# Tuning a nanobody against a TNase-like domain-containing protein

The target, a TNase-like domain-containing protein: MEPFCYRAKVVRVVDGDTIILDIDLGFDVVLRNQSVRLYKVDTPECRTRDLKEKAAGKLAKKVVDGFVEVGDSVVVKTKLDGKGKFGRLLGIIVTTDNHNINEYLVEHNYAVEYYGQSKTEVASKHEENYKRLADRGELEE

The starting nanobody, numbered sequentially: DVQLQASGGGSVQAGGSLRLSCVASQNDFRFWFFGWYRQVPGSQRERVALITVFGNGYAGSVEGRFTISRDNAKNSIYLQMNNLKPEDSAVYYCRAVVDKKYWGQGTQVTVSS

Folding the sequences together gives this model.
């Protein structure tokens, strides 16, 4: 078992890059209702004035809903947010059938891998992803 | 709404095989996520297989023995279960995610030693 890997139960999918988990720390200690942001993943916004971005954001959330059900067990590899003050928990989420949700979203154009690049680069990649999703017929318009 | 009908359960001896089927009521099958879950009374359910547009995955306890597949023309997904063990005994459910989450009725699988 690698350090910082925990079994967790799915409480709710908030959007394509944020999942609420009950994280089992062992010793009968559970951190309940923890908001976990997917590490190095940026999904399109579900609440935006851009209708195309909104559609892609809803699709990303639907994909995550496809991987998990409320009450499902997953493994979360946690990553501490920088300075550790008001940052969210960051994590890599792997299903019990060995799907890495973070990698799947990026690999198949539902998300952009975020490693600190400019907002312009991120936006450009989201636009490229949108065209790929539309070409595959996955967007409802 | 989508309706899912699961079938193919039954009783077999250890080492035997069964094939579960799940038929969906709609024919736009291409973009659906499908999974097979199982549940033993008193335990939480677990997913044993998932198939997506881009591939499939299996729980370690069934890898190499179970195969999930789909037939888009028949709006069906299947779970081929080979080399069955007593610990595979459970009620098996199919689940689909399209616009929302849908569950089939369970089918009982019983494996005797």
């Amino acid at each position: 078992m690698e350090p910082f890997c925990y079994r967790a139960k799915v409480v709710r999918v908030v959007d394509g890059d944020t999942i609420i988990l009950d994280i089992d720390l062992g010793f009968d200690v559970v951190l309940r209702n923890q908001s976990v942001r997917l590490y190095k993943v940026d999904t399109p916004e579900c609440r935006t004035r851009d209708l195309k971005e909104k559609a892609a954001g809803k699709l990303a959330k639907k994909v995550v809903d496809g991987f998990v059900e409320v009450g499902d067990s997953v493994v979360v590899k946690t990553k501490l947010d920088g300075k550790g003050k008001f940052g969210r928990l960051l994590g890599i989420i792997v299903t019990t059938d060995n799907h890495n949700i973070n990698e799947y979203l990026v690999e198949h154009n539902y998300a952009v891998e975020y490693y600190g690049q400019s907002k312009t680069e991120v936006a450009s990649k989201h636009e490229e992803n949108y065209k790929r999703l539309a070409d595959r017929g996955e967007l409802e318009e | 709404d989508v309706q899912l009908q699961a079938s193919g359960g039954g009783s077999v001896q250890a080492g035997g095989s069964l094939r579960l089927s799940c038929v969906a009521s709609q024919n736009d099958f291409r973009f659906w996520f499908f999974g097979w879950y199982r549940q033993v009374p008193g335990s939480q359910r677990e997913r044993v297989a998932l198939i997506t547009v881009f591939g499939n995955g299996y729980a370690g306890s069934v890898e190499g023995r179970f195969t999930i597949s789909r037939d888009n023309a028949k709006n069906s997904i299947y779970l081929q279960m080979n080399n069955l063990k007593p610990e595979d005994s459970a009620v098996y459910y199919c689940r689909a995610v399209v616009d929302k989450k849908y569950w089939g009725q369970g089918t009982q699988v019983t494996v005797s030693s």

Nothing here was tested at the bench: all structures and effects on binding are model predictions.

## 1. F31→R, N56→S, K101→L

In the starting design, our initial template, F31 of CDR1 rested on the target's G137 and E138, and N56 of CDR2 grazed its H99. K101 of CDR3 formed salt bridges with the target's D65 and E69. Binding-wise, the variant was predicted to be severely impaired.

R31 hydrogen-bonded to the target's G137 backbone, S56 stayed marginal, and L101 only leaned on E69. Framework bonds to the target's D72 also disappeared. Losing both aromatic packing and charge pairing may explain the drop.

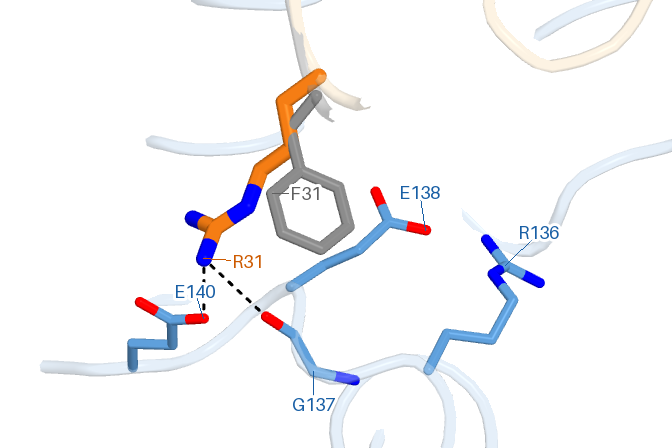
F31→R near the target's G137 and E138, with the old side chain gray, the new one orange and target residues blue. Here and below, any dashes link polar atoms that lie close in one sampled model; the description keeps to bonds found in a majority of the models.

## 2. F54→D, N56→I, K101→H

F54 in CDR2 lay against the target's Y104, H108 and Y110, while N56 skimmed H99 and K101 paired with D65 and E69. In short, predicted binding went sharply downward.

The model found no reliable way to dock this variant. A small, charged aspartate is a poor substitute for a ring among aromatic neighbors, making F54→D a plausible culprit, though it was not tried alone.

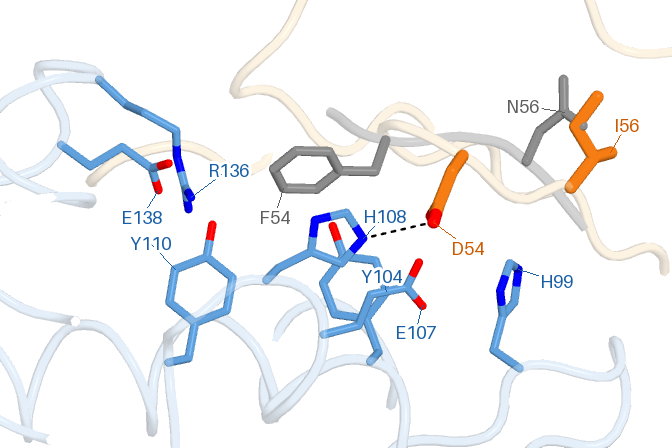
F54→D and N56→I with the target's H99, Y104, H108 and Y110.

## 3. F33→A, V98→D

F33 in CDR1 covered the target's V63, G66, F67 and Y104, whereas V98 in CDR3 just reached K62. Honestly, this mutant looked like a big step backward in the predictions.

No convincing complex emerged. Alanine cannot fill the space of a phenyl ring, so it probably left a hydrophobic patch uncovered.

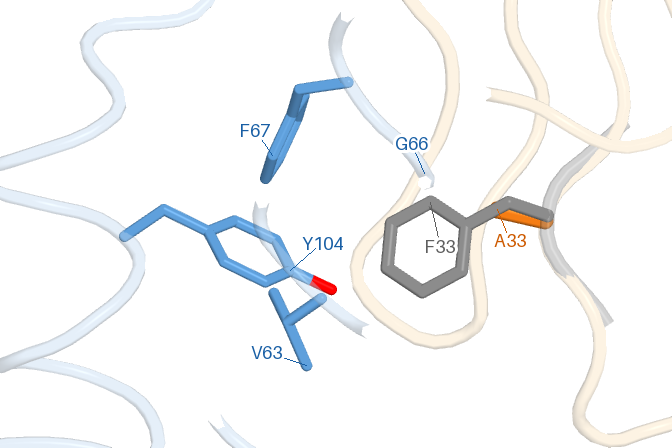
F33→A, overlaid on the template's pose, with the target's V63, G66, F67 and Y104.

## 4. L50→F, G57→Q, V98→F

In CDR2, L50 sat on the target's F67 and H99, and G57 brushed D97 and H99. V98 lay at the edge of the target's K62. Against the target, this form was predicted to perform far worse than the template.

F50 kept the same partners, Q57 leaned on H99, and the F98 backbone bonded to K62. However, the nanobody's F33 lost the target's F67 and Y104, suggesting that the added bulk pushed it out of place.

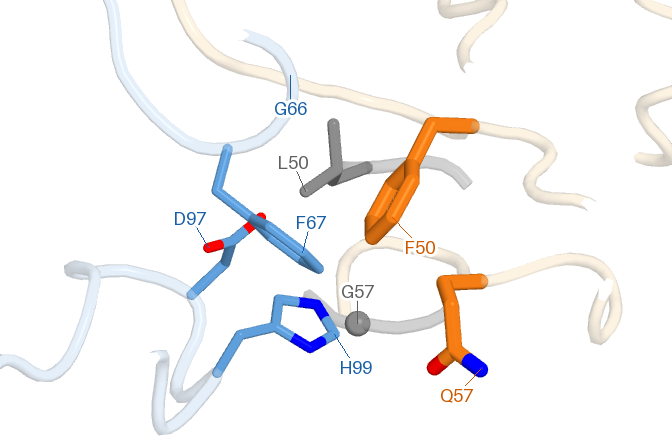
L50→F and G57→Q beside the target's F67, D97 and H99.

## 5. V97→F, V98→E

In CDR3, V97 rested on the target's helical residues D65 and G66, and V98 hardly engaged K62. Binding-wise, the modelled variant was improved, and it became the template.

F97 extended the packing to K62, and E98 formed a salt bridge with that lysine. CDR2 gained backbone bonds to the target's D97 and H99, although the nanobody's K101 let go of D65. Glycine leaves room on a helix for a ring to lie flat, and an acid complements lysine, so either mutation could have helped.

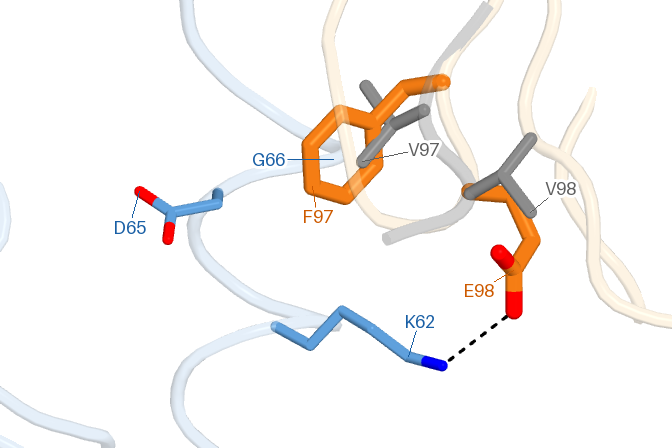
V97→F and V98→E against the target's K62, D65 and G66.

## 6. G55→T, K101→H

G55 in CDR2 only skimmed the target's H99. K101 still had a salt bridge to the target's E69 and a hydrogen bond to the V68 backbone. The upshot for computed binding was a move upward, making this the new template.

T55 hydrogen-bonded to H99 and nestled against Y104, while H101 kept only packing on E69. The new hydroxyl offers a likely explanation. Histidine was evidently acceptable here, which points to the CDR2 mutations in variant 2.

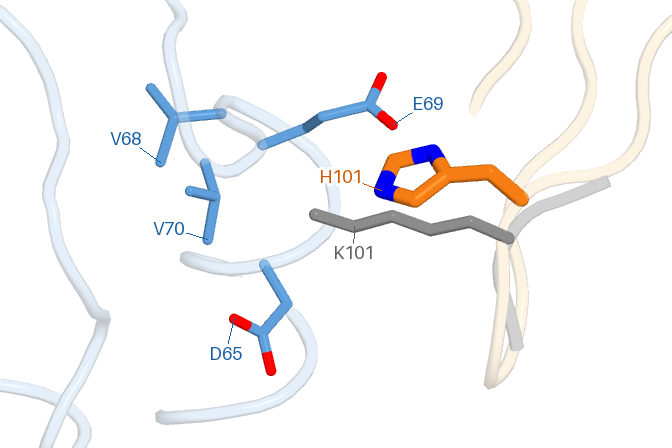
K101→H near the target's D65, V68 and E69.

## 7. F54→N, G57→L

F54 was nestled among the target's Y104, H108, Y110 and R136, and G57 lay lightly against D97 and H99. Frankly, the predictions made this mutant look like a major setback.

The nanobody docked differently. N54 bonded to the target's R136 backbone and E138, and L57 settled on F67, H99 and Y104, while F33 came off G66 and F67. The new polar bonds apparently could not make up for a missing ring and displaced packing.

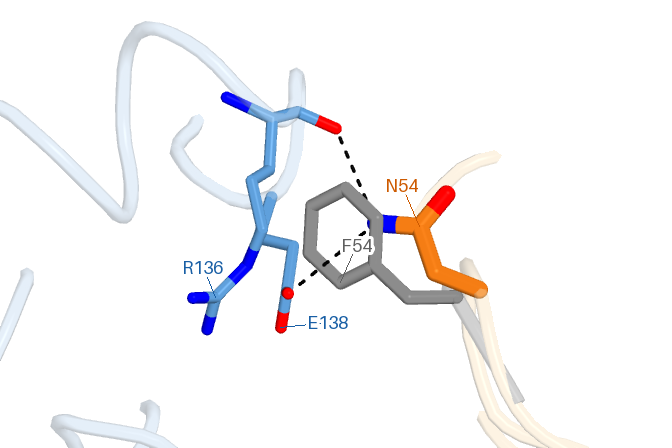
F54→N with the target's R136 and E138, the old binder overlaid on the new pose.

## 8. W32→F, T55→S

W32 in CDR1 had no consistent partner on the target, and T55 engaged its H99 and Y104. This form was expected to bind on a par with the template, which stayed in place.

F32 likewise made no steady contact. S55 lost the packing on Y104 but kept the bond to H99, hinting that the hydroxyl mattered more than the methyl. The nanobody's E98 also lost its salt bridge, without an obvious net cost.

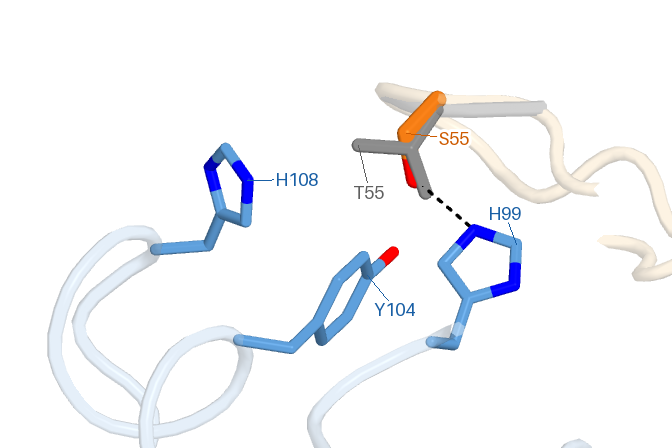
T55→S beside the target's H99, Y104 and H108.

## 9. F31→W, G57→L, F97→L

F31 lay on the target's G137 and E138, G57 grazed D97 and H99, and F97 spanned K62, D65 and G66. As for binding, the variant was predicted to be badly impaired.

The binding position changed. W31 reached the target's E138 through E140, and L97 retained only D65. As in variant 7, L57 took up F67 and Y104 while F33 was dislodged, so leucine here may compete for the same patch.

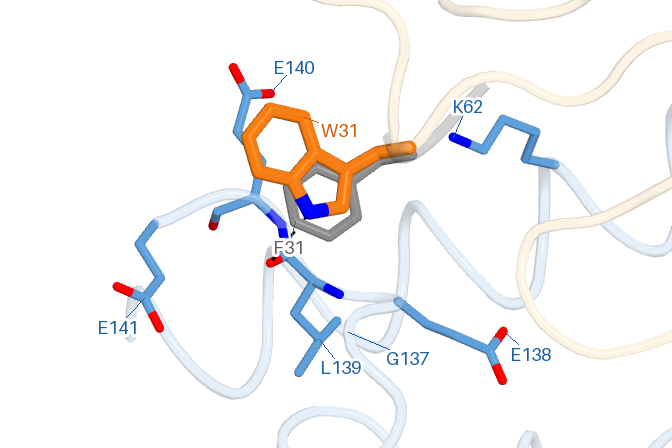
F31→W with the target's K62 and E138 through E140, the old binder overlaid on the new pose.

## 10. F31→Y, F33→P

These CDR1 rings touched separate areas of the target: F31 met G137 and E138, and F33 met V63, G66, F67 and Y104. In sum, predicted binding headed steeply downward.

No dependable docking arrangement was found. Tyrosine is a modest change, but proline removes the aromatic ring and constrains the backbone, making F33→P the likelier cause.

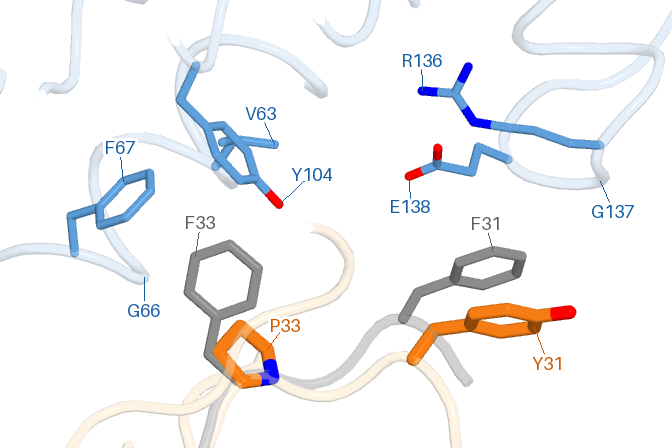
F31→Y and F33→P, overlaid on the template's pose, with the target's F67, Y104, G137 and E138.

## 11. V53→L, E98→D

V53 in CDR2 only brushed the target's Y104, and E98 paired with its K62. Honestly, the mutant looked like a wash in the model, and the template was kept.

L53 remained peripheral, and D98 preserved the salt bridge. Either acid seemed able to reach the flexible lysine, which suggests F33→A was the trouble in variant 3.

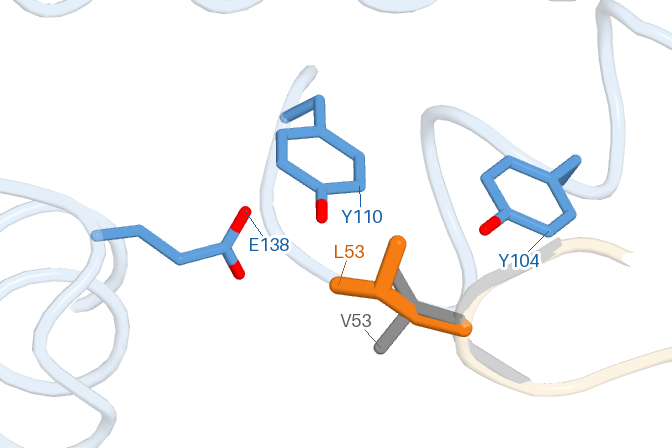
V53→L near the target's Y104, Y110 and E138.

## 12. L50→I, A59→V

L50 contacted the target's F67 and H99 and made a backbone bond to D97. A59, also in CDR2, grazed the target's T96 and D97. Against the target, this form fared much worse than the template in the predictions.

I50 kept only F67, V59 had no lasting contact, and the nanobody's T52 lost H99. Both new side chains branch close to the backbone, which may have spoiled a fit that suited leucine and alanine.

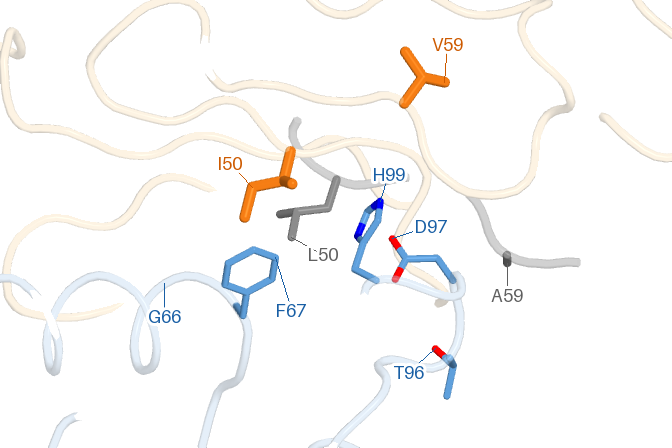
L50→I and A59→V with the target's F67, T96, D97 and H99.

## 13. T52→L, T55→S

T52 in CDR2 was tucked against the target's F67, H99 and Y104, hydrogen-bonding to the tyrosine. T55 touched H99 and Y104. Binding-wise, the variant was computed to be heavily impaired.

L52 kept its neighbors but lost the hydrogen bond, and the nanobody's F33 lost F67 and Y104. S55 still bonded to H99 and had been tolerated in variant 8, so suspicion falls on the larger, nonpolar leucine.

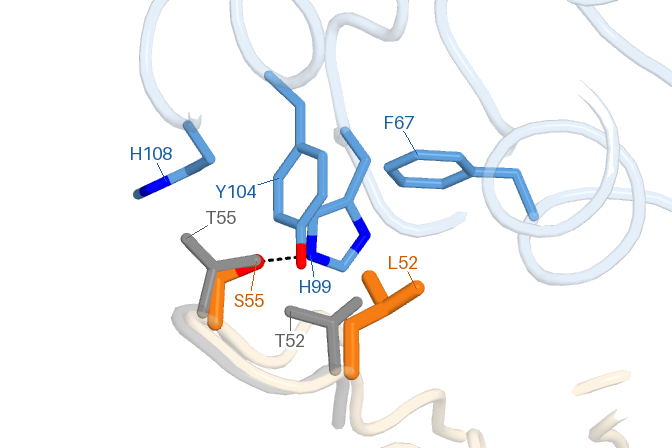
T52→L and T55→S among the target's F67, H99 and Y104.

## 14. T52→W, Y58→H

T52 occupied the spot between the target's F67, H99 and Y104, while Y58 in CDR2 used its backbone to bond to D97 and N98. The bottom line for modelled binding was a large move downward.

The model could not settle on a complex. Histidine could in principle make the same backbone bonds, so the likelier problem was fitting tryptophan into a threonine-sized space.

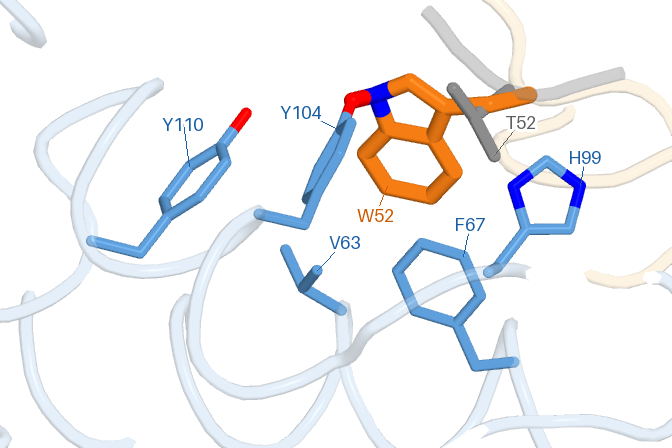
T52→W with the target's F67, H99 and Y104.

## 15. F33→D, F97→W

F33 covered the target's V63, G66, F67 and Y104, next to F97 on K62, D65 and G66. Plainly put, this mutant looked like a long step backward for predicted binding.

It yielded no trustworthy bound structure. Burying an acid on a hydrophobic patch is costly, which could account for the result and leaves tryptophan's effect unknown.

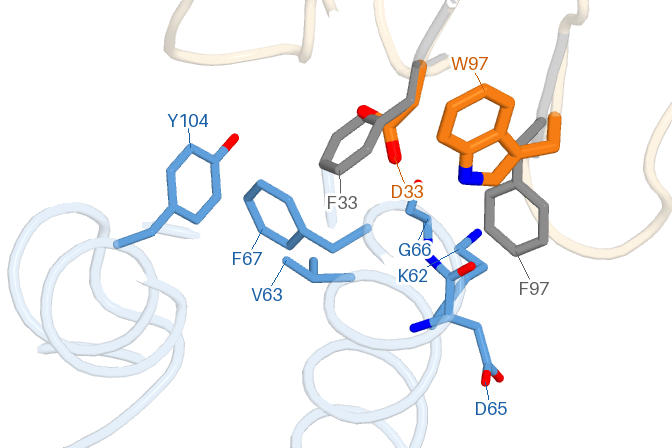
F33→D and F97→W, overlaid on the template's pose, with the target's K62, G66, F67 and Y104.

## 16. V53→P, T55→S, N56→A

In CDR2, V53 and N56 made only glancing contact with the target's Y104 and H99, respectively, and T55 engaged both. Against the target, this form was predicted to outperform the template, and it was carried forward.

P53 and A56 stayed marginal, and S55 kept its bond to H99. Elsewhere, L50 gained packing on the target's D97 and H101 bonded to E69, while other contacts lapsed. These exchanges do not clearly explain the gain, though proline may have steadied the loop.

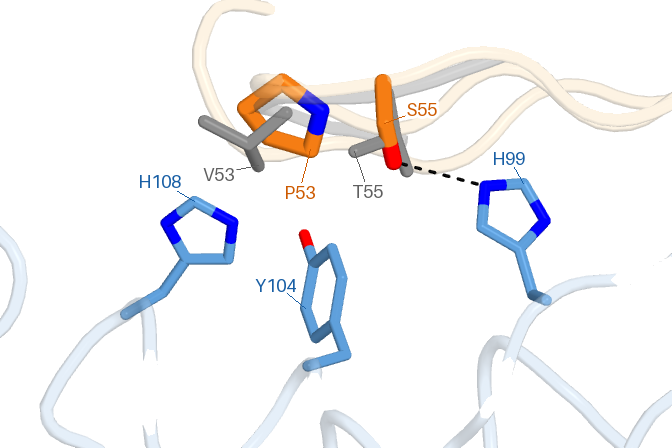
V53→P and T55→S beside the target's H99, Y104 and H108.

## What this target wants

Variant 16 was the best overall, with a confidently modelled interface and much better predicted binding than the start. It differed from the original by V53→P, G55→S, N56→A, V97→F, V98→E and K101→H.

Its sequence: DVQLQASGGGSVQAGGSLRLSCVASQNDFRFWFFGWYRQVPGSQRERVALITPFSAGYAGSVEGRFTISRDNAKNSIYLQMNNLKPEDSAVYYCRAFEDKHYWGQGTQVTVSS

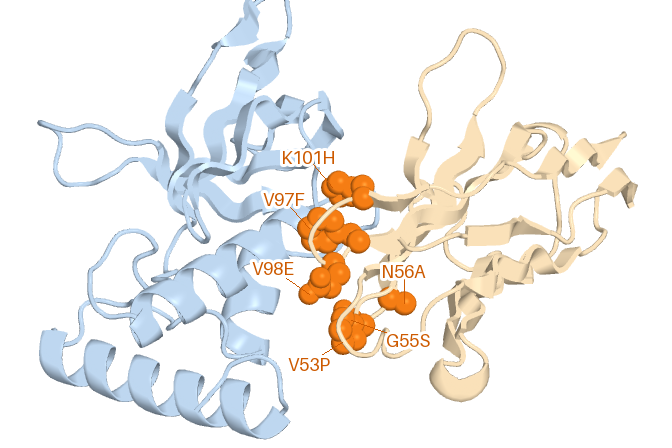
The final complex, with the target pale blue, the nanobody pale orange and side chains changed from the start as orange spheres.

Because mutations always came in groups, individual preferences are inferences. The predictions favor a core of the nanobody's F33, L50 and T52 around the target's F67 and Y104, with threonine supplying a hydrogen bond. They also favor keeping F54 against the target's Y104, H108 and R136, and F31 near its E138.

Around that core, the preferred designs had serine or threonine at nanobody position 55 for the target's H99, phenylalanine at 97 over its G66, and an acid at 98 facing K62. The nanobody's R47 paired with the target's D97, its Y58 backbone bonded to the same loop, and its R95 and H101 met E69. Positions 32, 53 and 56 allowed some change.

The predictions argue against replacing the rings at nanobody positions 33 and 54 with small or polar residues, reshaping L50, or adding bulk at 52 and 57. New contacts did not appear to pay when they came with F33 losing its place on the target's F67.